User: The target is bleomycin resistance protein: MRLGRATPILRMFDEGKAREFYVDWLQFKVQFEHRFGANMPLYLGLVRDDLELHLSEHHGDTTPGTRVRLAVDGIHAFYDDIASRRYAFLRPGAPQKQEWGEWDLTLTDPFGNKLTFYENMQ

The starting nanobody, numbered sequentially, is: QVKLEESGGGLVQAGGSLRLSCAASGRTFRIRRMGWFRQTPGKERELVAAINWTDDDTHYADSVKGRFTISRDNAKSTVYLQMNSLKPEDTAVYYCAAEDRFEFKLYWGPGTQVTVSS

Computed backbone of the complex, before any changes:
Amino acid sequence: MRLGRATPILRMFDEGKAREFYVDWLQFKVQFEHRFGANMPLYLGLVRDDLELHLSEHHGDTTPGTRVRLAVDGIHAFYDDIASRRYAFLRPGAPQKQEWGEWDLTLTDPFGNKLTFYENMQ
Amino acid sequence: QVKLEESGGGLVQAGGSLRLSCAASGRTFRIRRMGWFRQTPGKERELVAAINWTDDDTHYADSVKGRFTISRDNAKSTVYLQMNSLKPEDTAVYYCAAEDRFEFKLYWGPGTQVTVSS
Repeated sequence: MRLGRATPILRMFDEGKAREFYVDWLQFKVQFEHRFGANMPLYLGLVRDDLELHLSEHHGDTTPGTRVRLAVDGIHAFYDDIASRRYAFLRPGAPQKQEWGEWDLTLTDPFGNKLTFYENMQ
Repeated sequence: QVKLEESGGGLVQAGGSLRLSCAASGRTFRIRRMGWFRQTPGKERELVAAINWTDDDTHYADSVKGRFTISRDNAKSTVYLQMNSLKPEDTAVYYCAAEDRFEFKLYWGPGTQVTVSS
């Protein structure tokens, strides 16, 4: 028996703002989307490289304002990539060196979820 | 797999009532929410009512609010649709649906006919 990767479910309140941040700026692809029926909450599956995240408008799936830590191989290249594109509501700062031996970069999405991208120093 | 079986359909006069039941069997732990859809010939299925499996949040189509009530009995893996003050425009095949918690797809029952005569 072997436990695998986690797939975080983050709270979403607006489909347009979610797509602008995650798809247009951060370049996630929509792997799937689902509603039970018309006017019911949206559920999105997002993927970029090996990273999978889900977004839910359903209040019972998750709590808003969650932080997730997301491992990156090449965090400085990732910073250059997202800084090369324009997003209306923030400009990311460069990765910060932490005393415990990592570079990290935290982005806050439109719903208050915090994405901490990190890379361990070698 | 989840299997769904509806019951309680039939013929009723306008202003009357019917109660539909939908029993789920198989891997029912997979159910996230259940609901009822209806379909008239030549139209797409439309959502009528839905209820979450773990809390009592409900949703109703505008055309049935105040007349229809959805409820559930988790011990029996069953949902109910109480249909009151029925109108001829409620005539349709009613389908039970269950949403899979893990694959984000719907399981469907075979449907039950509801006919409301004027």

Expert: All structures and changes in binding here are predictions, not measurements.

User: What happens with Phe104 to Trp and Leu106 to Asn, in the binder's CDR3?

Expert: Phe104 lies against target Phe32, His34 and Tyr43, and Leu106 against target Phe36. The mutant is predicted to bind far better and becomes the reference, on which further swaps build. Trp104 also reaches target His54, while Asn106 hydrogen-bonds to His34 and the Phe36 backbone. The broader ring, the polar amide or both may help.

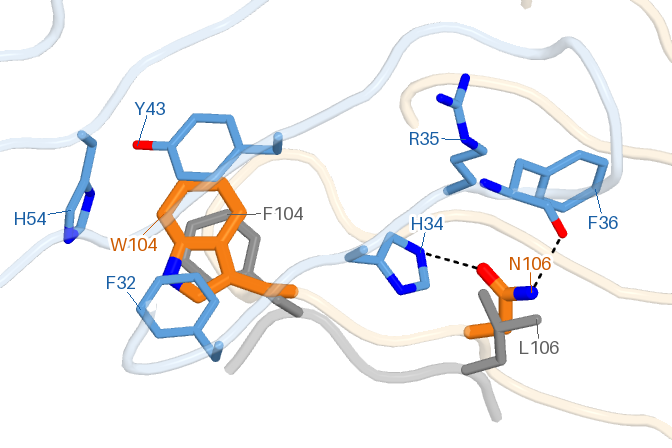
Phe104 to Trp and Leu106 to Asn, old side chains gray and new orange, with target residues including His34 and Phe36 blue. Here and below, any dashes link polar atoms that lie close in one sampled model; the text counts only contacts that most of the models share.

User: And Gly35 to Pro in CDR1, with Asn106 to Ser?

Expert: Gly35 only grazes target Phe36, and Asn106 makes those two hydrogen bonds. This ranks far worse. No reliable pose emerges, so contacts cannot explain it, though proline may distort the backbone.

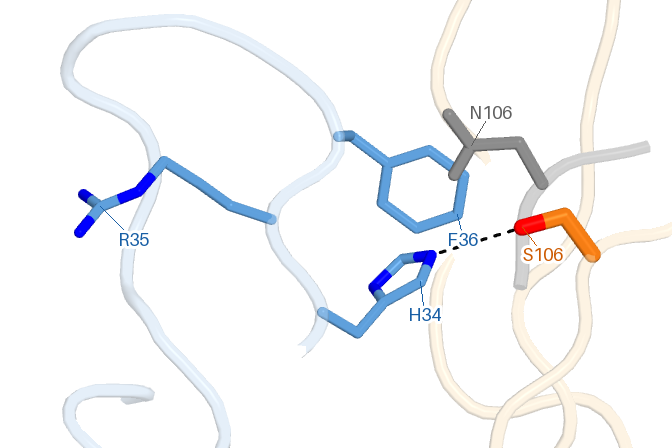
Asn106 to Ser, near target His34 and Phe36.

User: What about Arg32 to Tyr in CDR1 and Glu99 to Ala in CDR3?

Expert: Arg32 hydrogen-bonds to target His58 and forms a salt bridge with Asp61; Glu99 rests on target His34 and Phe36. Predicted binding is far worse. The pose shifts, Tyr32 finds no stable partner, Ala99 keeps only Phe36, and binder Trp104 loses its backbone hydrogen bond with His34. Either swap could be responsible.

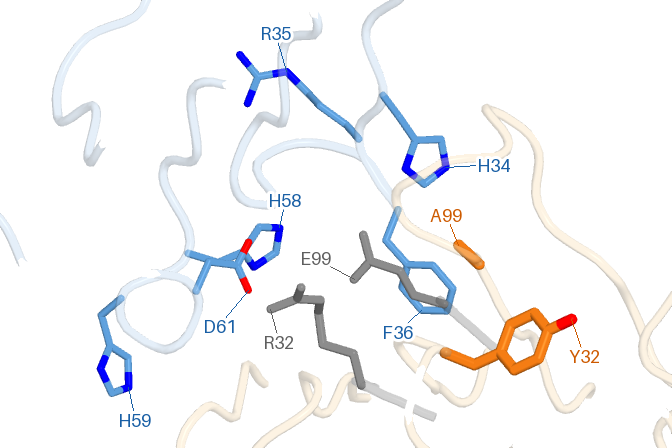
Glu99 to Ala and Arg32 to Tyr, with target His34, Phe36, His58 and Asp61.

User: Arg33 to Phe, in CDR1?

Expert: Arg33 touches target Phe36 and Met40 and hydrogen-bonds to His58. The mutant ranks better and is the new reference. Phe33 contacts all three plus Pro41, and binder Ala50 gains contact with Met40. An aromatic ring probably suits this largely nonpolar patch better than a charge does.

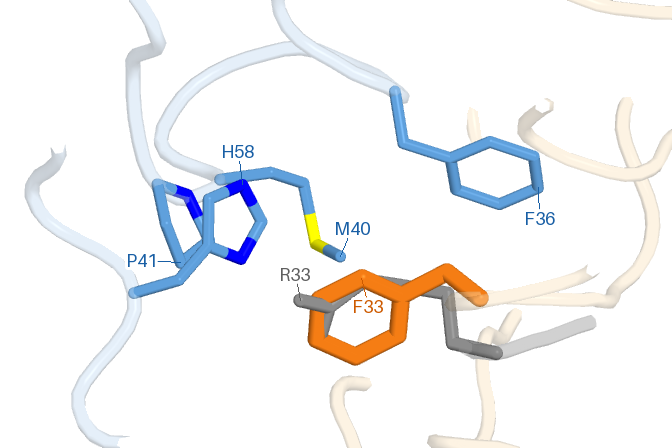
Arg33 to Phe, among target Phe36, Met40, Pro41 and His58.

User: What does Arg32 to Tyr do alone?

Expert: Arg32 still engages target His58 and Asp61. The ranking is about the same, so the reference stays. Tyr32 leans on His58 and hydrogen-bonds to the target's Gly60 backbone, suggesting that the salt bridge is replaceable.

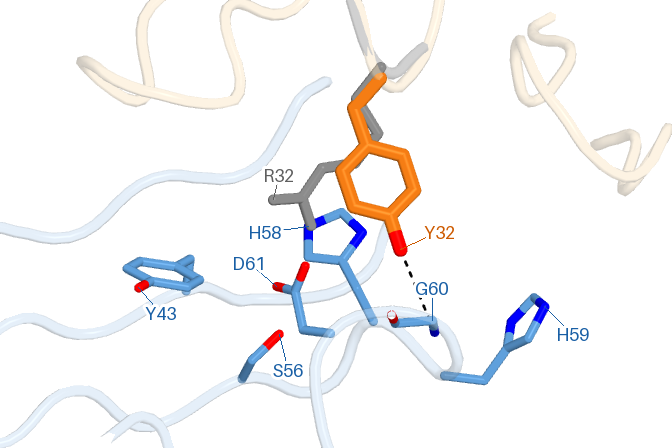
Arg32 to Tyr, near target His58, Gly60 and Asp61.

User: And Arg32 to Gly?

Expert: This removes the side chain that meets target His58 and Asp61. Predicted binding hardly changes, and the swap is not kept. Gly32 makes no lasting contact, so arginine seems to add little overall, though a new contact between binder Trp104 and His58 may compensate.

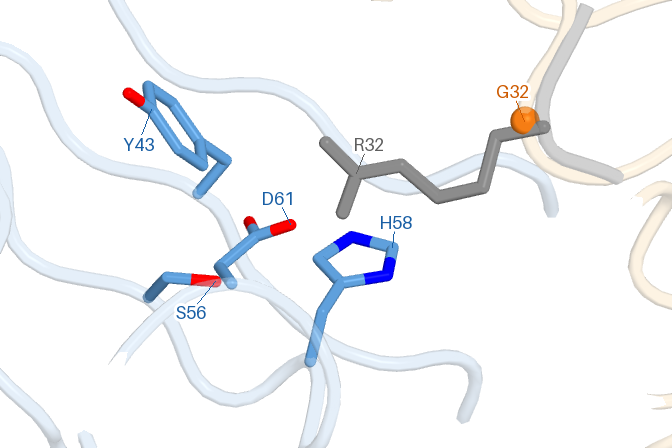
Arg32 to Gly, near target His58 and Asp61.

User: How about Phe33 to Asp with Trp104 to Ile?

Expert: Phe33 covers target Phe36, Met40, Pro41 and His58, while Trp104 spans target Phe32, His34, Tyr43 and His54. The pair ranks worse. Asp33 retains only Phe36 and Met40, and Ile104 only His34 and Tyr43. Lost aromatic surface is a plausible cause at either site.

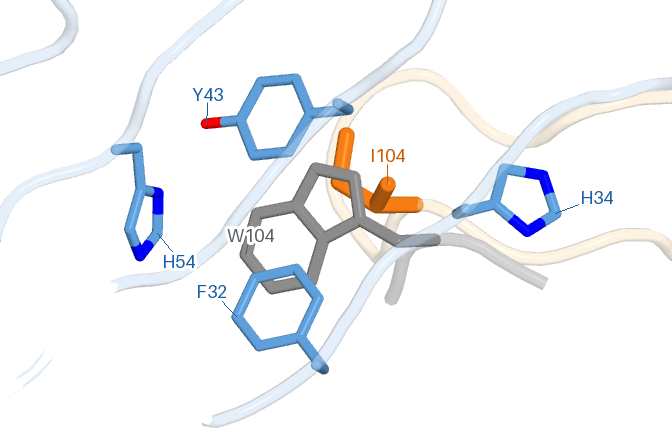
Trp104 to Ile, with target Phe32, His34, Tyr43 and His54.

User: Glu99 to Arg with Trp104 to Ile?

Expert: Glu99 lies on target His34 and Phe36, sharing His34 with Trp104. This mutant is predicted to bind far worse. Arg99 hydrogen-bonds to His34, but Ile104 touches only target Phe32, and binder Asn106 loses its bond to the Phe36 backbone. Together the swaps appear to loosen CDR3's fit.

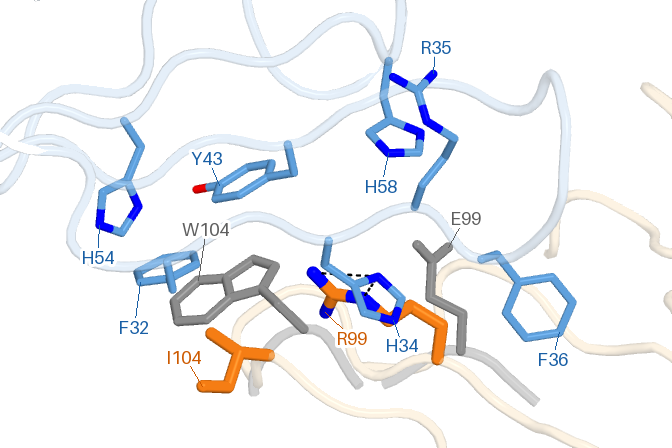
Glu99 to Arg and Trp104 to Ile, around target Phe32, His34 and Phe36.

User: What of Asp55 to Glu in CDR2, plus Asn106 to Tyr?

Expert: Asp55 hydrogen-bonds to target His59, and Asn106 to target His34 and the Phe36 backbone. The result ranks far worse. Glu55 merely brushes the target, while Tyr106 bonds to the target's Arg35 and Phe36 backbone but no longer to His34. Either lost bond, or tyrosine's bulk, could matter.

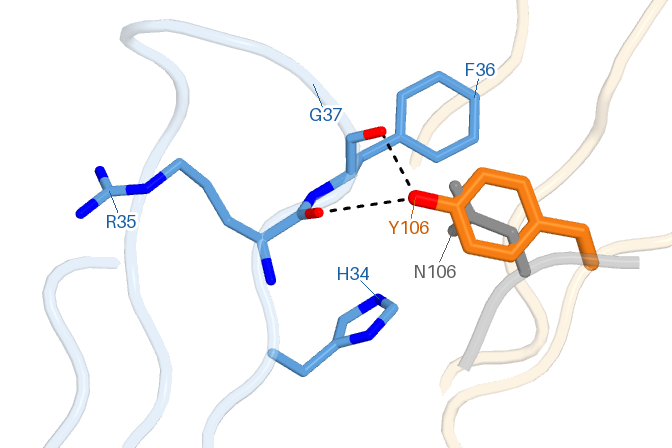
Asn106 to Tyr, beside target His34, Arg35 and Phe36.

User: Phe33 to Tyr, with Ala97 to Val in CDR3?

Expert: Both touch target Phe36, and Phe33 also meets Met40, Pro41 and His58. The mutant ranks about level with the reference and is not kept. Val97 stays on Phe36, and Tyr33 loses only Pro41, so modest additions of bulk seem tolerated here.

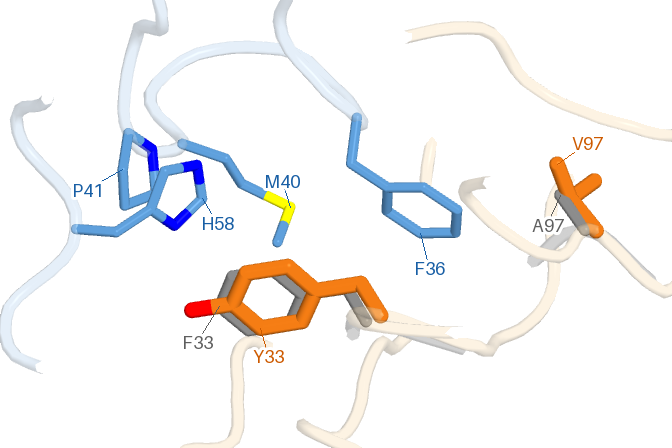
Phe33 to Tyr and Ala97 to Val, near target Phe36 and Met40.

User: And Arg32 to Tyr with Trp104 to Leu?

Expert: Arg32 meets target His58 and Asp61; Trp104 covers target Phe32, His34, Tyr43 and His54. Binding is predicted to be far worse. Tyr32 hydrogen-bonds to Asp61, and Leu104 keeps every partner except His54. Since Tyr32 alone is neutral, losing the broad indole ring is the likelier cause.

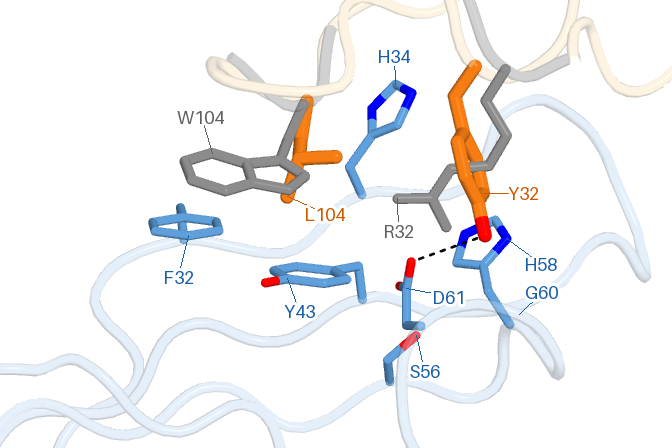
Trp104 to Leu and Arg32 to Tyr, with target His34, Tyr43 and Asp61.

User: Lys105 to Arg, in CDR3?

Expert: Lys105 just skims target His34. The ranking is essentially unchanged, and the reference stands. Arg105 is equally peripheral and keeps the charge, which probably explains it.

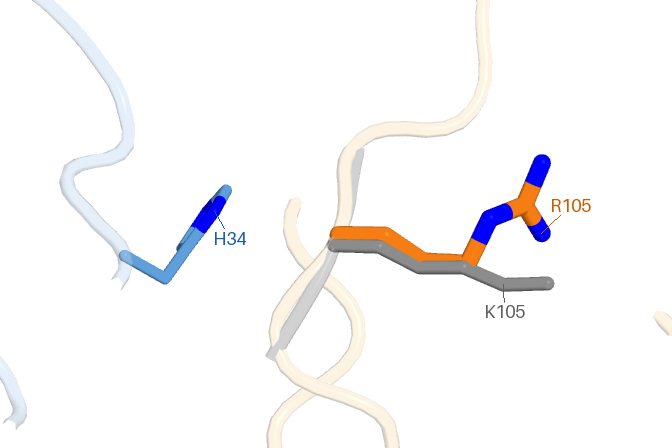
Lys105 to Arg, beside target His34.

User: What about Arg32 to Lys and Asn106 to Gln?

Expert: Arg32 pairs with target Asp61, and Asn106 bonds to target His34 and Phe36. This ranks far worse. The new residues preserve those interactions, and although the hydrogen bond to target His58 goes and binder Phe33 leaves target Pro41, the contacts hardly explain so large a drop. Glutamine's extra length may fit poorly, but that swap is not isolated.

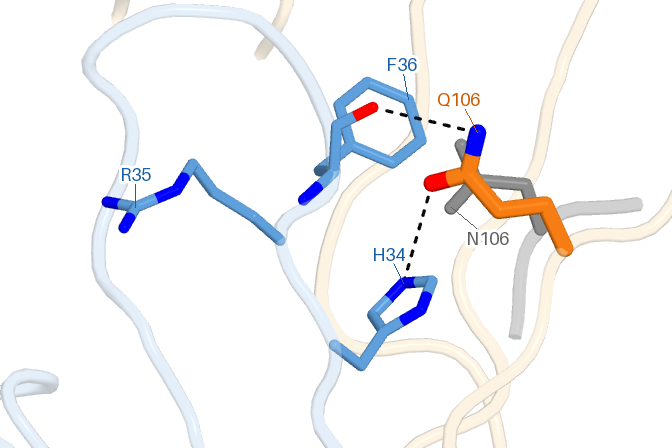
Asn106 to Gln, near target His34 and Phe36.

User: Arg101 to Thr, in CDR3?

Expert: Arg101 has no consistent target partner in the reference. Predicted binding stays about the same, and arginine is retained. Thr101 has no partner either, so there is presumably little to gain or lose.

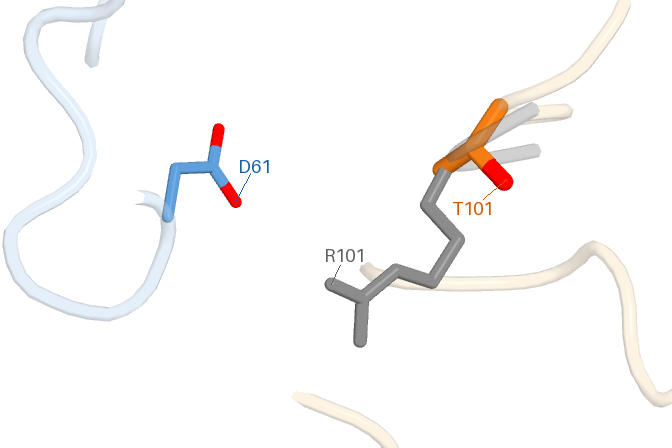
Arg101 to Thr, with target Asp61.

User: How does Arg32 to Tyr fare with Gly35 to Tyr?

Expert: Arg32 contacts target His58 and Asp61, while Gly35 sits at the edge of target Phe36. The mutant ranks far worse, with no dependable pose. Tyr32 alone is tolerated, which points to position 35, where there may be no room for a side chain.

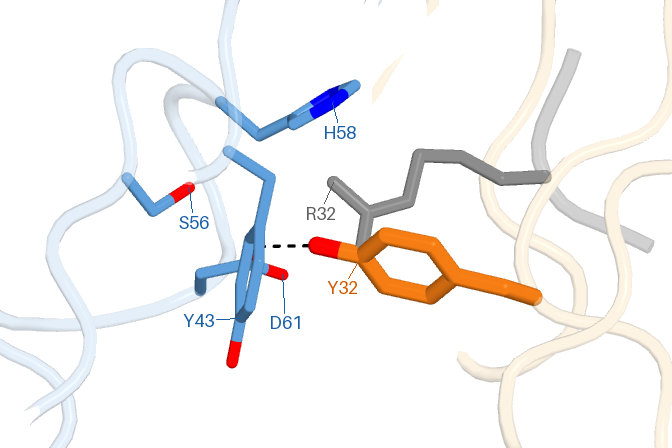
Arg32 to Tyr, with target His58 and Asp61.

User: Glu99 to Phe and Lys105 to Tyr?

Expert: Glu99 rests against target His34 and Phe36, and Lys105 scarcely reaches His34. The pair is predicted to bind far worse. Both replacements keep those contacts, and binder Phe33 loses target Pro41. That explains little, though a bulky ring at 99 might crowd its neighbors.

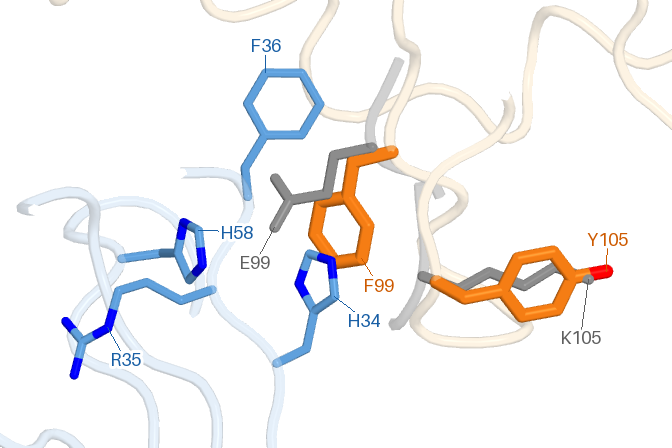
Glu99 to Phe and Lys105 to Tyr, near target His34 and Phe36.

User: And Arg32 to Ser, with Asp100 to Gly in CDR3?

Expert: Arg32 engages target His58 and Asp61, whereas Asp100 has no stable target contact. This ranks better and becomes the reference. Ser32 only grazes His58 and Gly100 has no partner, but binder Glu99 gains a hydrogen bond to the target's Phe36 backbone, and binder Trp104 and Asn106 settle against target His58 and His34, respectively. A smaller residue at 32, added flexibility at 100, or both may let CDR3 sit more snugly.

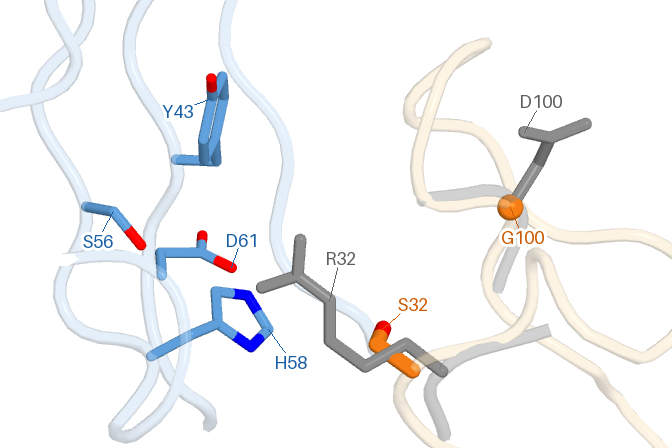
Arg32 to Ser and Asp100 to Gly, with target His58 and Asp61.

User: Which design is best overall?

Expert: It carries Arg32 to Ser, Arg33 to Phe, Asp100 to Gly, Phe104 to Trp and Leu106 to Asn. With a confidently modelled interface, it is predicted to bind far better than the start: QVKLEESGGGLVQAGGSLRLSCAASGRTFRISFMGWFRQTPGKERELVAAINWTDDDTHYADSVKGRFTISRDNAKSTVYLQMNSLKPEDTAVYYCAAEGRFEWKNYWGPGTQVTVSS

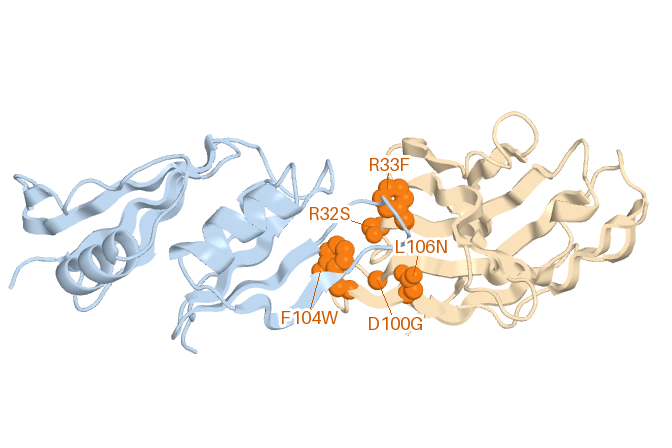
The final complex, target pale blue and binder pale orange, with changed side chains as orange spheres.

User: What does this target want from a binder?

Expert: The predictions favor surrounding target Phe36 and Met40 with mostly nonpolar side chains: an aromatic at binder position 33, supported by Phe37, Leu47, Ala50 and Ala97. Around target His34, they favor a broad tryptophan at 104 and hydrogen bonding from Asn106 and Glu99, although the evidence for these three comes from paired swaps. Binder position 32 can be small and needs no salt bridge; in the final model, binder Arg101 pairs with target Asp61 instead.

The swaps to avoid, each seen only alongside another, are aliphatic residues at 104, aspartate at 33, proline or tyrosine in place of Gly35, and replacements of Glu99 or Asn106, even one as mild as glutamine for asparagine.